# Side-chain swaps in a minibinder against a HepT-like protein

The target is a HepT-like domain-containing protein from Synergistales.

Target sequence: MKPSHLESLSNLLRKNRETLSSLERALKMPEWNEFETMGIGVLLSDVYQGVEQILVLLIEKVHSRKLPKDESWHDNLLSAARRMSLYPDEIKRDLRGMLRYRHVQRHGYGIDLDGDRIRKNAPEAAKAYVVFEAHLLDKYPEIKDILSSS

Starting binder sequence: MKKIKVSKKKQKEKIKQAKERIKEIKKEGDKELAQSLIDIQIKAMEFLGFSEEKLKKARKELLEIFN

Predicted complex (target, then binder):
């Protein structure tokens, strides 16, 4: 893996870890006001965007594969990522949900402001991300050294 | 995704509300929760179109209230 790609991937993983930590602490709060709900919705969207950015980096930059950019973009991304063993099959449905959820938010008036829906989706997203990251660290052990040196 | 940008009046209102919320959490003494709340509030401000300069200033002010 090129040093520039390794640096970019490590930065994305660090950002996602920080976002996930904040999201998990927010889930421990019994209530959220409207402003907090908005910010937590952004955190959840950032986790989803981070997963997509990592997969695109790995496929297009690290492995020099071209992804078709059409209306099936998210399915193309997940299929290519699966063929390259970038995630375990057990989280495929979770990743699809993440990518589809973020896409809907982009075409609406911003972030999902439904606090109950966020509380339902966020724990599952967190669990799937942990599995995803562990899989990547196993597949690309050079990332472990850089992440531990921060 | 389209960026939202609220008026400067609304921005001042949101900063004031965020400060009051941090003061409430400070009474509970949970440092990790307060840090997460600040991060959450900054993300909401970013979504509402606050400038990067205002985000940095708001974060500093919120941290000062907690300490």
């Amino acid at each position: 893996m090129k040093p520039s790609h390794l640096e970019s991937l490590s930065n994305l993983l660090r950002k996602n870890r920080e976002t996930l930590s904040s999201l998990e602490r927010a889930l421990k709060m019994p209530e959220w006001n409207e402003f907090e709900t908005m910010g937590i919705g952004v955190l959840l969207s950032d986790v989803y965007q981070g997963v997509e950015q990592i997969l695109v980096l790995l496929i297009e930059k690290v492995h020099s594969r071209k992804l078709p950019k059409d209306e099936s973009w998210h399915d193309n991304l997940l299929s290519a990522a699966r063929r390259m063993s970038l995630y375990p099959d057990e989280i495929k449905r979770d990743l699809r949900g993440m990518l589809r959820y973020r896409h809907v938010q982009r075409h609406g008036y911003g972030i999902d402001l439904d606090g109950d829906r966020i509380r339902k989706n966020a724990p599952e997203a967190a669990k799937a991300y942990v599995v995803f990251e562990a899989h990547l660290l196993d597949k690309y052990p050079e990332i472990k050294d850089i992440l531990s040196s921060s | 995704m389209k960026k939202i940008k609220v008026s400067k009046k609304k921005q001042k209102e949101k900063i004031k509300q965020a400060k009051e919320r941090i003061k409430e959490i400070k009474k509970e003494g949970d440092k990790e929760l307060a840090q997460s709340l600040i991060d959450i509030q900054i993300k909401a401000m970013e979504f509402l179109g606050f400038s990067e300069e205002k985000l940095k200033k708001a974060r500093k002010e919120l941290l000062e209230i907690f300490n």

All structures and outcomes here come from computational prediction, and none has been measured in an experiment.

## The second helix and the central interface

What happens when the binder takes I40W and F47I together? Its Ile40 lies against the target's Ala26, Glu36, Gly39 and Ile40, while its Phe47 meets the target's Met38, Val42, Gly110 and Ile111.

Predicted affinity falls sharply. Trp40 spreads across more of the target and hydrogen-bonds to Ser22, Ile47 keeps only Met38 and Val42, and binder Lys43 loses target Leu43. The bulky indole may crowd a close fit between helices, though either swap could be responsible.

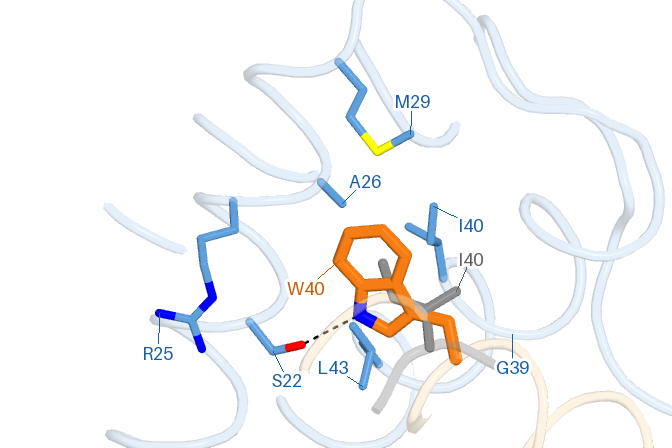
I40W, with the old side chain in gray, the new one in orange and target residues, including Ser22, Met29 and Gly39, in blue. In every panel, a dashed line is a polar contact in that particular model; some don't hold up in repeat predictions, and the text doesn't count them.

How does F47L fare alone? It replaces the binder's aromatic ring beside target Met38, Val42, Gly110 and Ile111.

The design ranks about the same, and Phe47 stays. Leucine retains Met38 and Ile111, which suggests that a smaller hydrophobic side chain can do the ring's work.

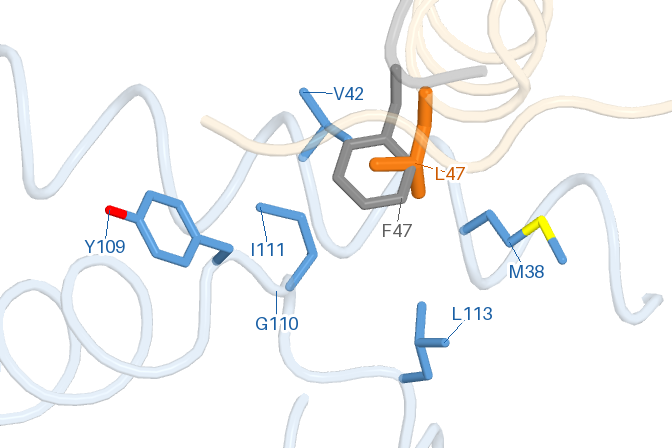
F47L beside target Met38, Val42, Gly110 and Ile111.

What does K43Q do? Binder Lys43 runs along target Gly39, Val42 and Leu43 and forms a salt bridge with Asp46.

This swap is predicted to weaken binding and is dropped. Gln43 touches only Val42. Being shorter and neutral, it probably gives up both the charge pairing and some of the nonpolar contact made by lysine's long stem.

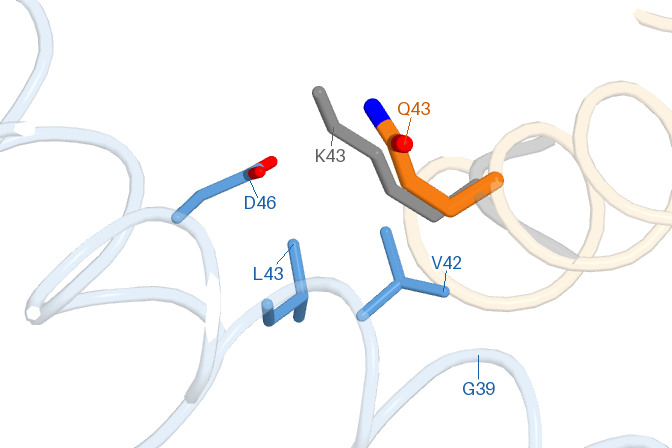
K43Q with target Gly39, Val42, Leu43 and Asp46.

What follows from pairing R21Y with A44V? Arg21, on the binder's first helix, forms a salt bridge with target Glu36, and Ala44, on the second, sits against target Phe35 and Met38.

The pair is computed to be highly unfavorable and is set aside. The binder cannot be placed reliably, so its new contacts are unknown. Lost charge at 21, added bulk at 44, or both could explain the result.

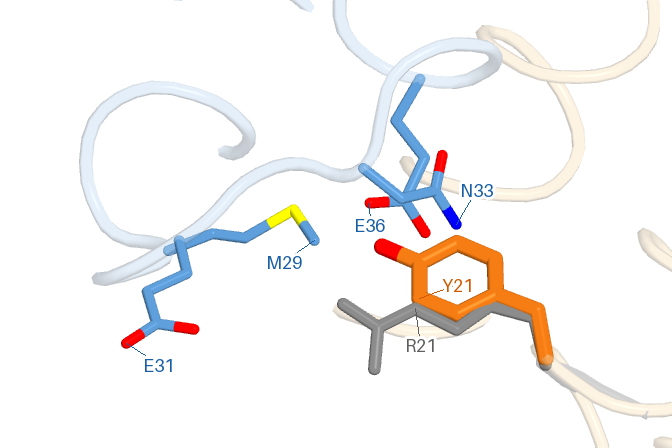
R21Y near target Met29, Asn33 and Glu36, with the variant laid onto the earlier design's pose.

How does the binder respond to L48P? Its Leu48, in the second helix, rests on target Phe35 and Met38.

The design ranks far worse, leaving the start as the best design so far. Pro48 touches target Gly108 instead, and binder Phe47 picks up target Tyr109. Proline lacks the backbone NH that a helix uses for hydrogen bonding, so it may distort the helix as well as uncover the hydrophobic patch.

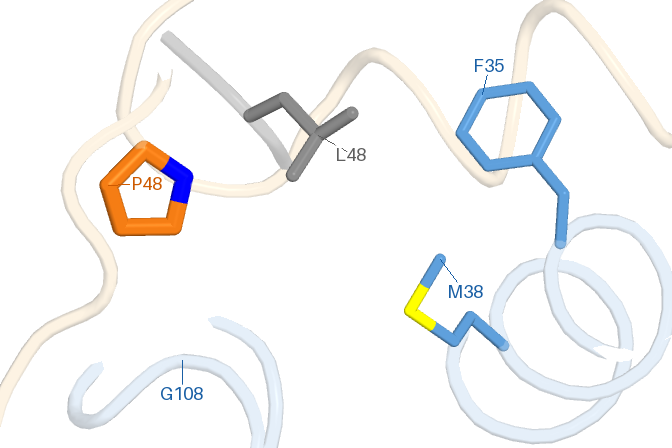
L48P with target Phe35, Met38 and Gly108.

## The N-terminus and the face of the second helix

What is the effect of M1I with E32Y? Met1, in the binder's N-terminal loop, touches target Arg106, and binder Glu32 touches target Arg25.

Together they are predicted to impair binding, and neither is kept. Ile1 meets target Gly110, Tyr32 stays against Arg25, and binder Ile4 gains target Tyr109. These contacts neither explain the decline nor assign it to one swap.

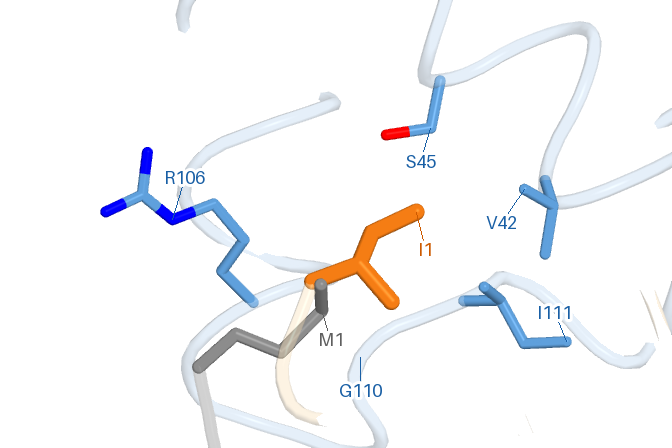
M1I near target Arg106, Gly110 and Ile111, with the old binder laid onto the new pose.

Where does Q41H leave the design? Gln41, in the middle of the binder's second helix, contacts target Phe35.

Predicted affinity rises, making this the best design so far. His41 keeps Phe35 and adds target Glu36, while binder Leu37 gains target Met29. An imidazole ring offers both a flat face and a hydrogen-bond donor, which plausibly suits a spot between an aromatic residue and an acid.

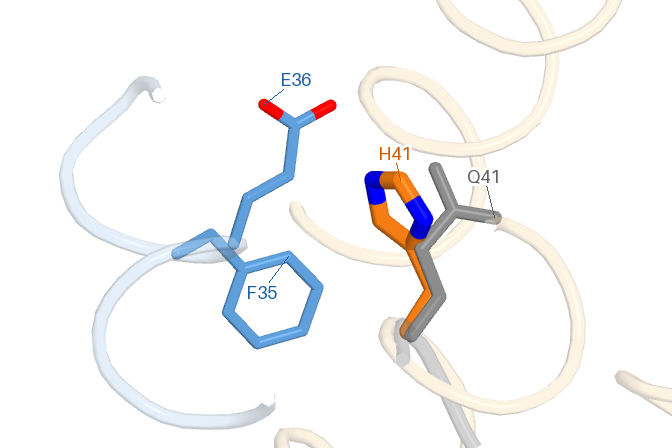
Q41H beside target Phe35 and Glu36.

With His41 in place, what does E32L do? In this design, binder Glu32 lies against target Arg25 and forms a salt bridge with it.

The swap is predicted to strengthen binding and is carried forward with Q41H. Leu32 still touches Arg25, without the charge pairing. An exposed salt bridge often yields little because water competes for both partners, and leucine may do more by covering arginine's aliphatic stem or steadying the binder's helix.

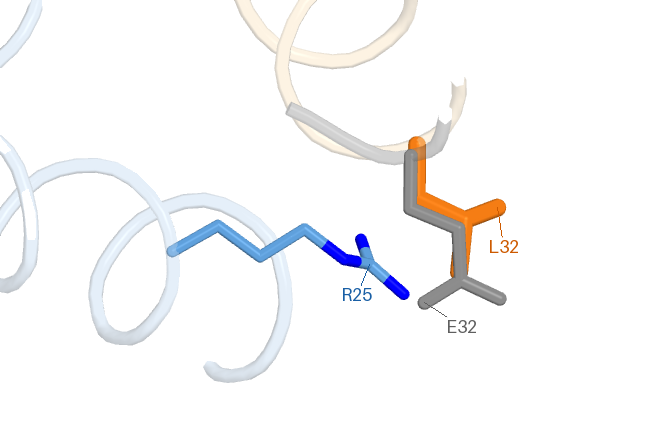
E32L next to target Arg25.

Does M1L make a difference? In the best design so far, binder Met1 only grazes target Arg106.

Predicted affinity is essentially unchanged, so methionine remains. Leu1 settles against target Tyr109. The end of the chain is probably mobile enough to trade one peripheral contact for another at little cost.

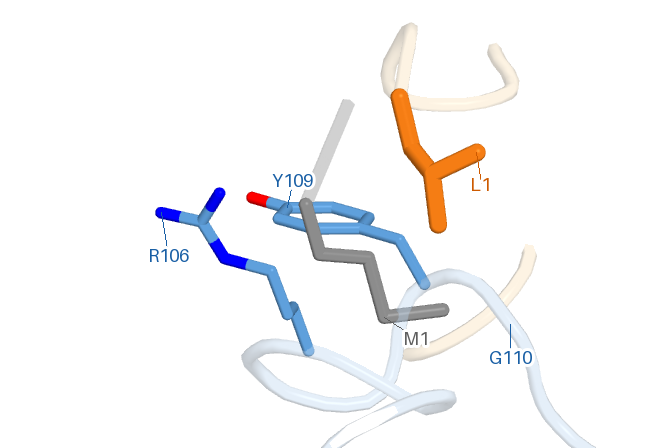
M1L near target Arg106, Tyr109 and Gly110, with the old binder laid onto the new pose.

What happens with A44V by itself? The methyl group of binder Ala44 faces target Phe35 and Met38.

Predicted affinity falls steeply, and alanine stays. Val44 touches the same residues, but binder Ser36 loses a hydrogen bond to target Ser22, and binder Ile40 and His41 both lose target Glu36. Losses so far along the helix suggest that the branched side chain levers it out of position. This swap could also have been enough to undermine its earlier pairing with R21Y.

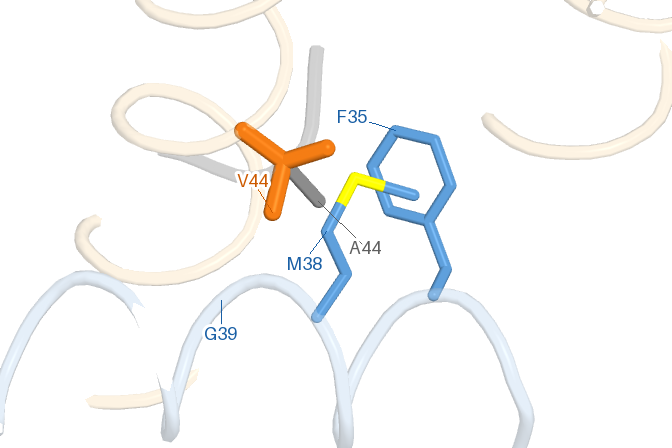
A44V with target Phe35, Met38 and Gly39.

How does S36N compare with the best design so far? Binder Ser36 hydrogen-bonds to target Ser22 and Arg25.

It ranks worse and is discarded. Asn36 bonds to both the side chain and the backbone of Ser22, and binder Leu37 gains target Glu36, but Arg25 is now touched without a hydrogen bond. The smaller hydroxyl may have the better geometry for engaging both partners.

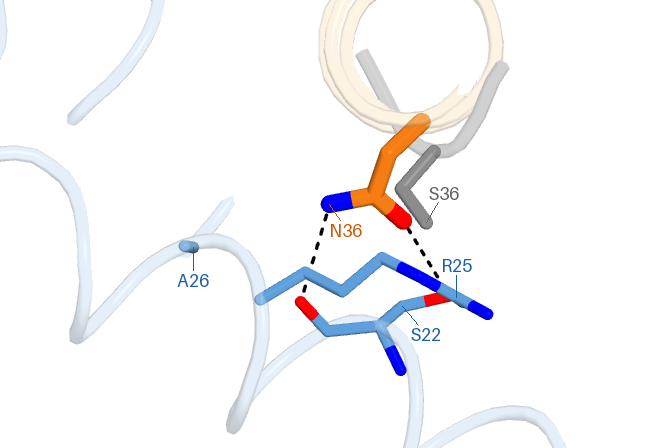
S36N beside target Ser22, Arg25 and Ala26.

## Both helices around the target's Phe35 and Glu36

What comes of R21M? Binder Arg21 reaches from the first helix to form its salt bridge with target Glu36.

The swap is computed to be strongly unfavorable and is not adopted. No dependable bound arrangement emerges, so methionine's contacts cannot be read. Because methionine is also long and flexible, the missing positive charge and hydrogen-bond donors are the likely cause.

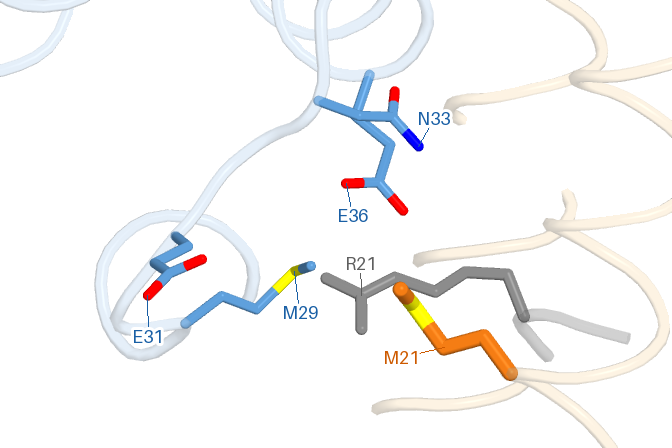
R21M with target Met29, Glu31, Asn33 and Glu36.

How do A44L and F47Q fare together? Binder Ala44 contacts target Phe35 and Met38, and binder Phe47 covers target Met38, Val42 and Ile111.

The design ranks far worse and is set aside, with a placement too uncertain to describe. Leucine may overfill the space at 44, as valine seems to, while glutamine would bring a polar amide to a nonpolar surface. Their separate effects cannot be told apart.

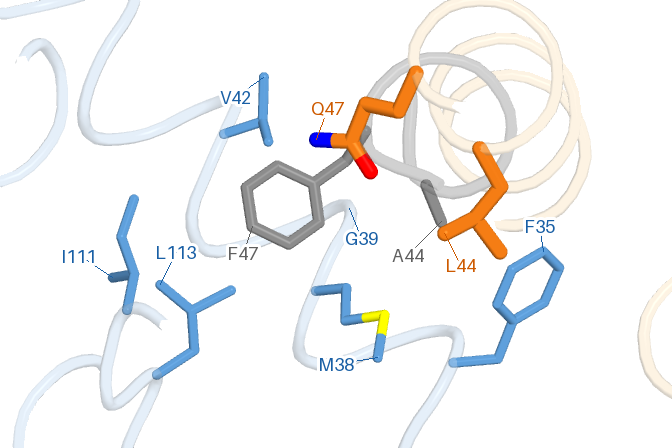
A44L and F47Q near target Phe35, Met38, Val42 and Ile111, with the variant laid onto the earlier design's pose.

What about R21K combined with K43M? Binder Arg21 pairs with target Glu36, while binder Lys43 pairs with target Asp46 and lies along Val42 and Leu43.

The combination is predicted to weaken binding greatly, so both original residues stay. Lys21 preserves the Glu36 salt bridge and adds target Met29, whereas Met43 keeps the nonpolar contacts but loses Asp46. Elsewhere, binder Lys10 pairs with target Glu34 and binder Leu37 meets Glu36. Losing the Asp46 bridge is a plausible cost, consistent with K43Q, but lysine may also be a poor substitute for arginine at 21.

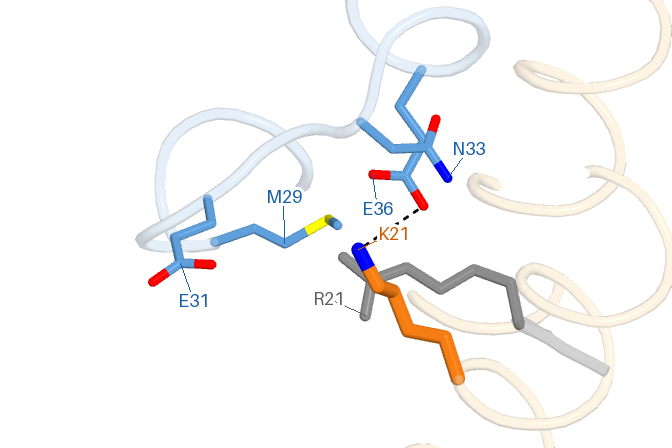
R21K among target Met29, Glu31, Asn33 and Glu36.

What results from K14A with L48M? Lys14, on the binder's first helix, touches target Phe35, and Leu48, on the second, touches Phe35 and Met38.

This pair is predicted to improve binding, and both swaps join the best design so far. Ala14 and Met48 keep the same partners while their surroundings shift. Binder Met1 gains target Val42, binder Ile4 gains Met38, and binder Lys10 forms a salt bridge with target Glu34, as binder His41 and Met45 leave Phe35. A smaller residue at 14 and a more flexible one at 48 may let the binder settle around that ring, although neither swap can be credited alone.

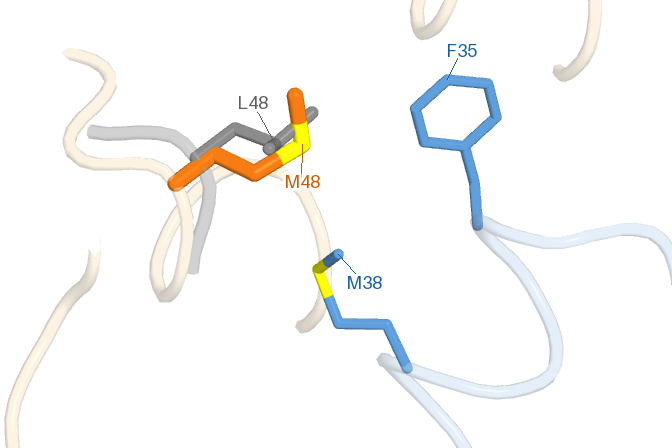
L48M against target Phe35 and Met38.

On this new background, what does F47Y do? Binder Phe47 now contacts target Met38 and Val42.

The swap is computed to be about neutral, and phenylalanine is retained. Tyr47 touches the same residues, with no hydrogen bond to the target from its hydroxyl. As with leucine, hydrophobic cover near Met38 appears to be sufficient.

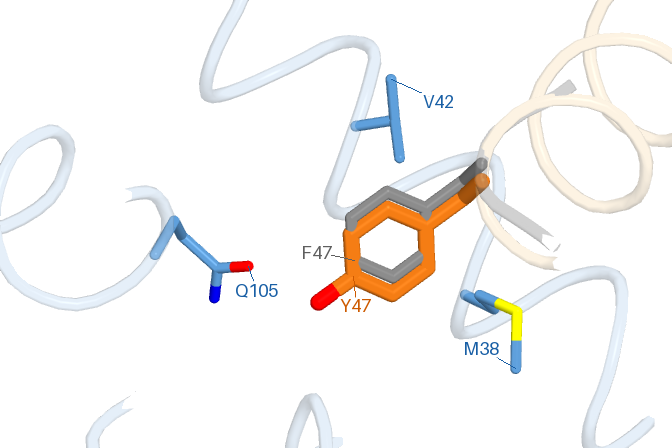
F47Y with target Met38, Val42 and Gln105.

## The first helix beside the target's Asn33 and Glu34

How does Q17W affect the design? Binder Gln17 hydrogen-bonds to target Asn33 and leans on target Phe35.

The ranking hardly moves, and the swap is not kept. Trp17 holds on to Phe35 without the hydrogen bond, and binder Ala44 loses its contact with that ring. The larger aromatic surface may roughly offset these losses.

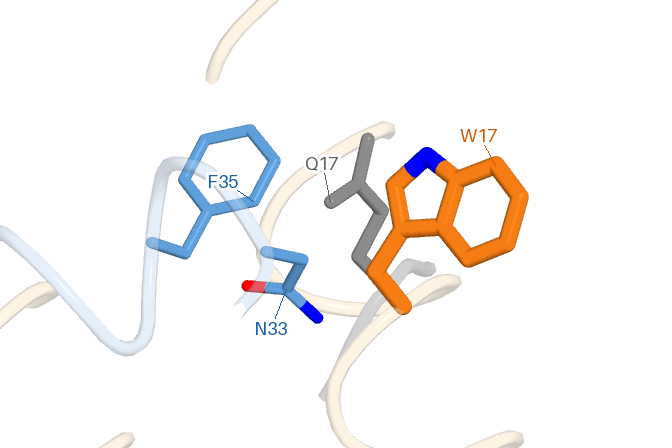
Q17W beside target Asn33 and Phe35.

What does reversing a charge with K10E do? Binder Lys10 forms a salt bridge with target Glu34 and touches target Phe35.

Predicted affinity stays about level, and lysine remains. Glu10 loses the salt bridge and merely brushes Phe35, while binder Gln17 adds contact with target Asn33. This charge pair probably lies at a solvated edge, where it contributes little.

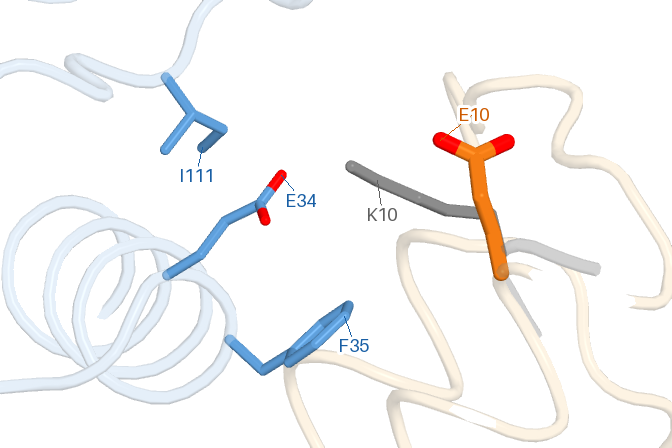
K10E near target Glu34, Phe35 and Ile111.

## The interface as a whole

The best design overall carries K14A, E32L, Q41H and L48M. It ranks far better than the start, and its interface is predicted with confidence.

Final binder sequence: MKKIKVSKKKQKEAIKQAKERIKEIKKEGDKLLAQSLIDIHIKAMEFMGFSEEKLKKARKELLEIFN

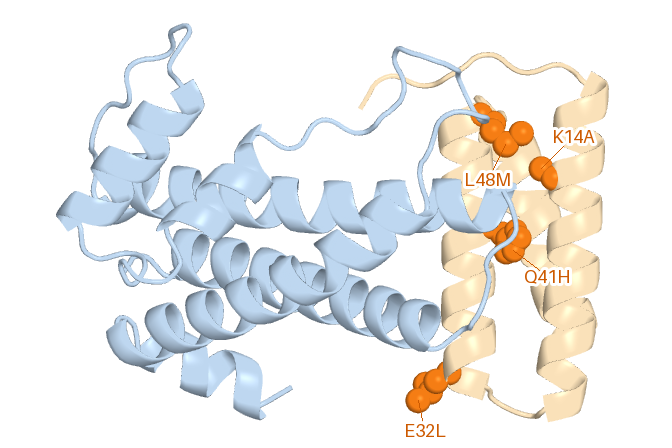
The whole final complex, with the target in pale blue, the binder in pale orange and the side chains that differ from the start as orange spheres.

The predictions favor a binder whose second helix lies close against the target helix bearing Phe35, Met38 and Gly39. At binder position 44 they favor a side chain as small as alanine, flanked by hydrophobic residues at 40, 47 and 48. Ile40 is best retained, though tryptophan was tried there only alongside another swap. Position 47 accepts phenylalanine, leucine or tyrosine, and Met48 is favored in combination with Ala14.

Around this core, the predictions favor binder Arg21 opposite target Glu36 and binder Lys43 opposite target Asp46. They also prefer histidine at 41, which hydrogen-bonds to Glu36 in the final model, serine at 36 between target Ser22 and Arg25, and leucine at 32 against Arg25. Salt bridges differ in value, since those from binder positions 10 and 32 appear dispensable, and the single swaps at 1 and 17 change little. The changes to avoid, by these predictions, are extra bulk at 44, proline at 48, asparagine at 36 and loss of the positive charge at 21 or 43.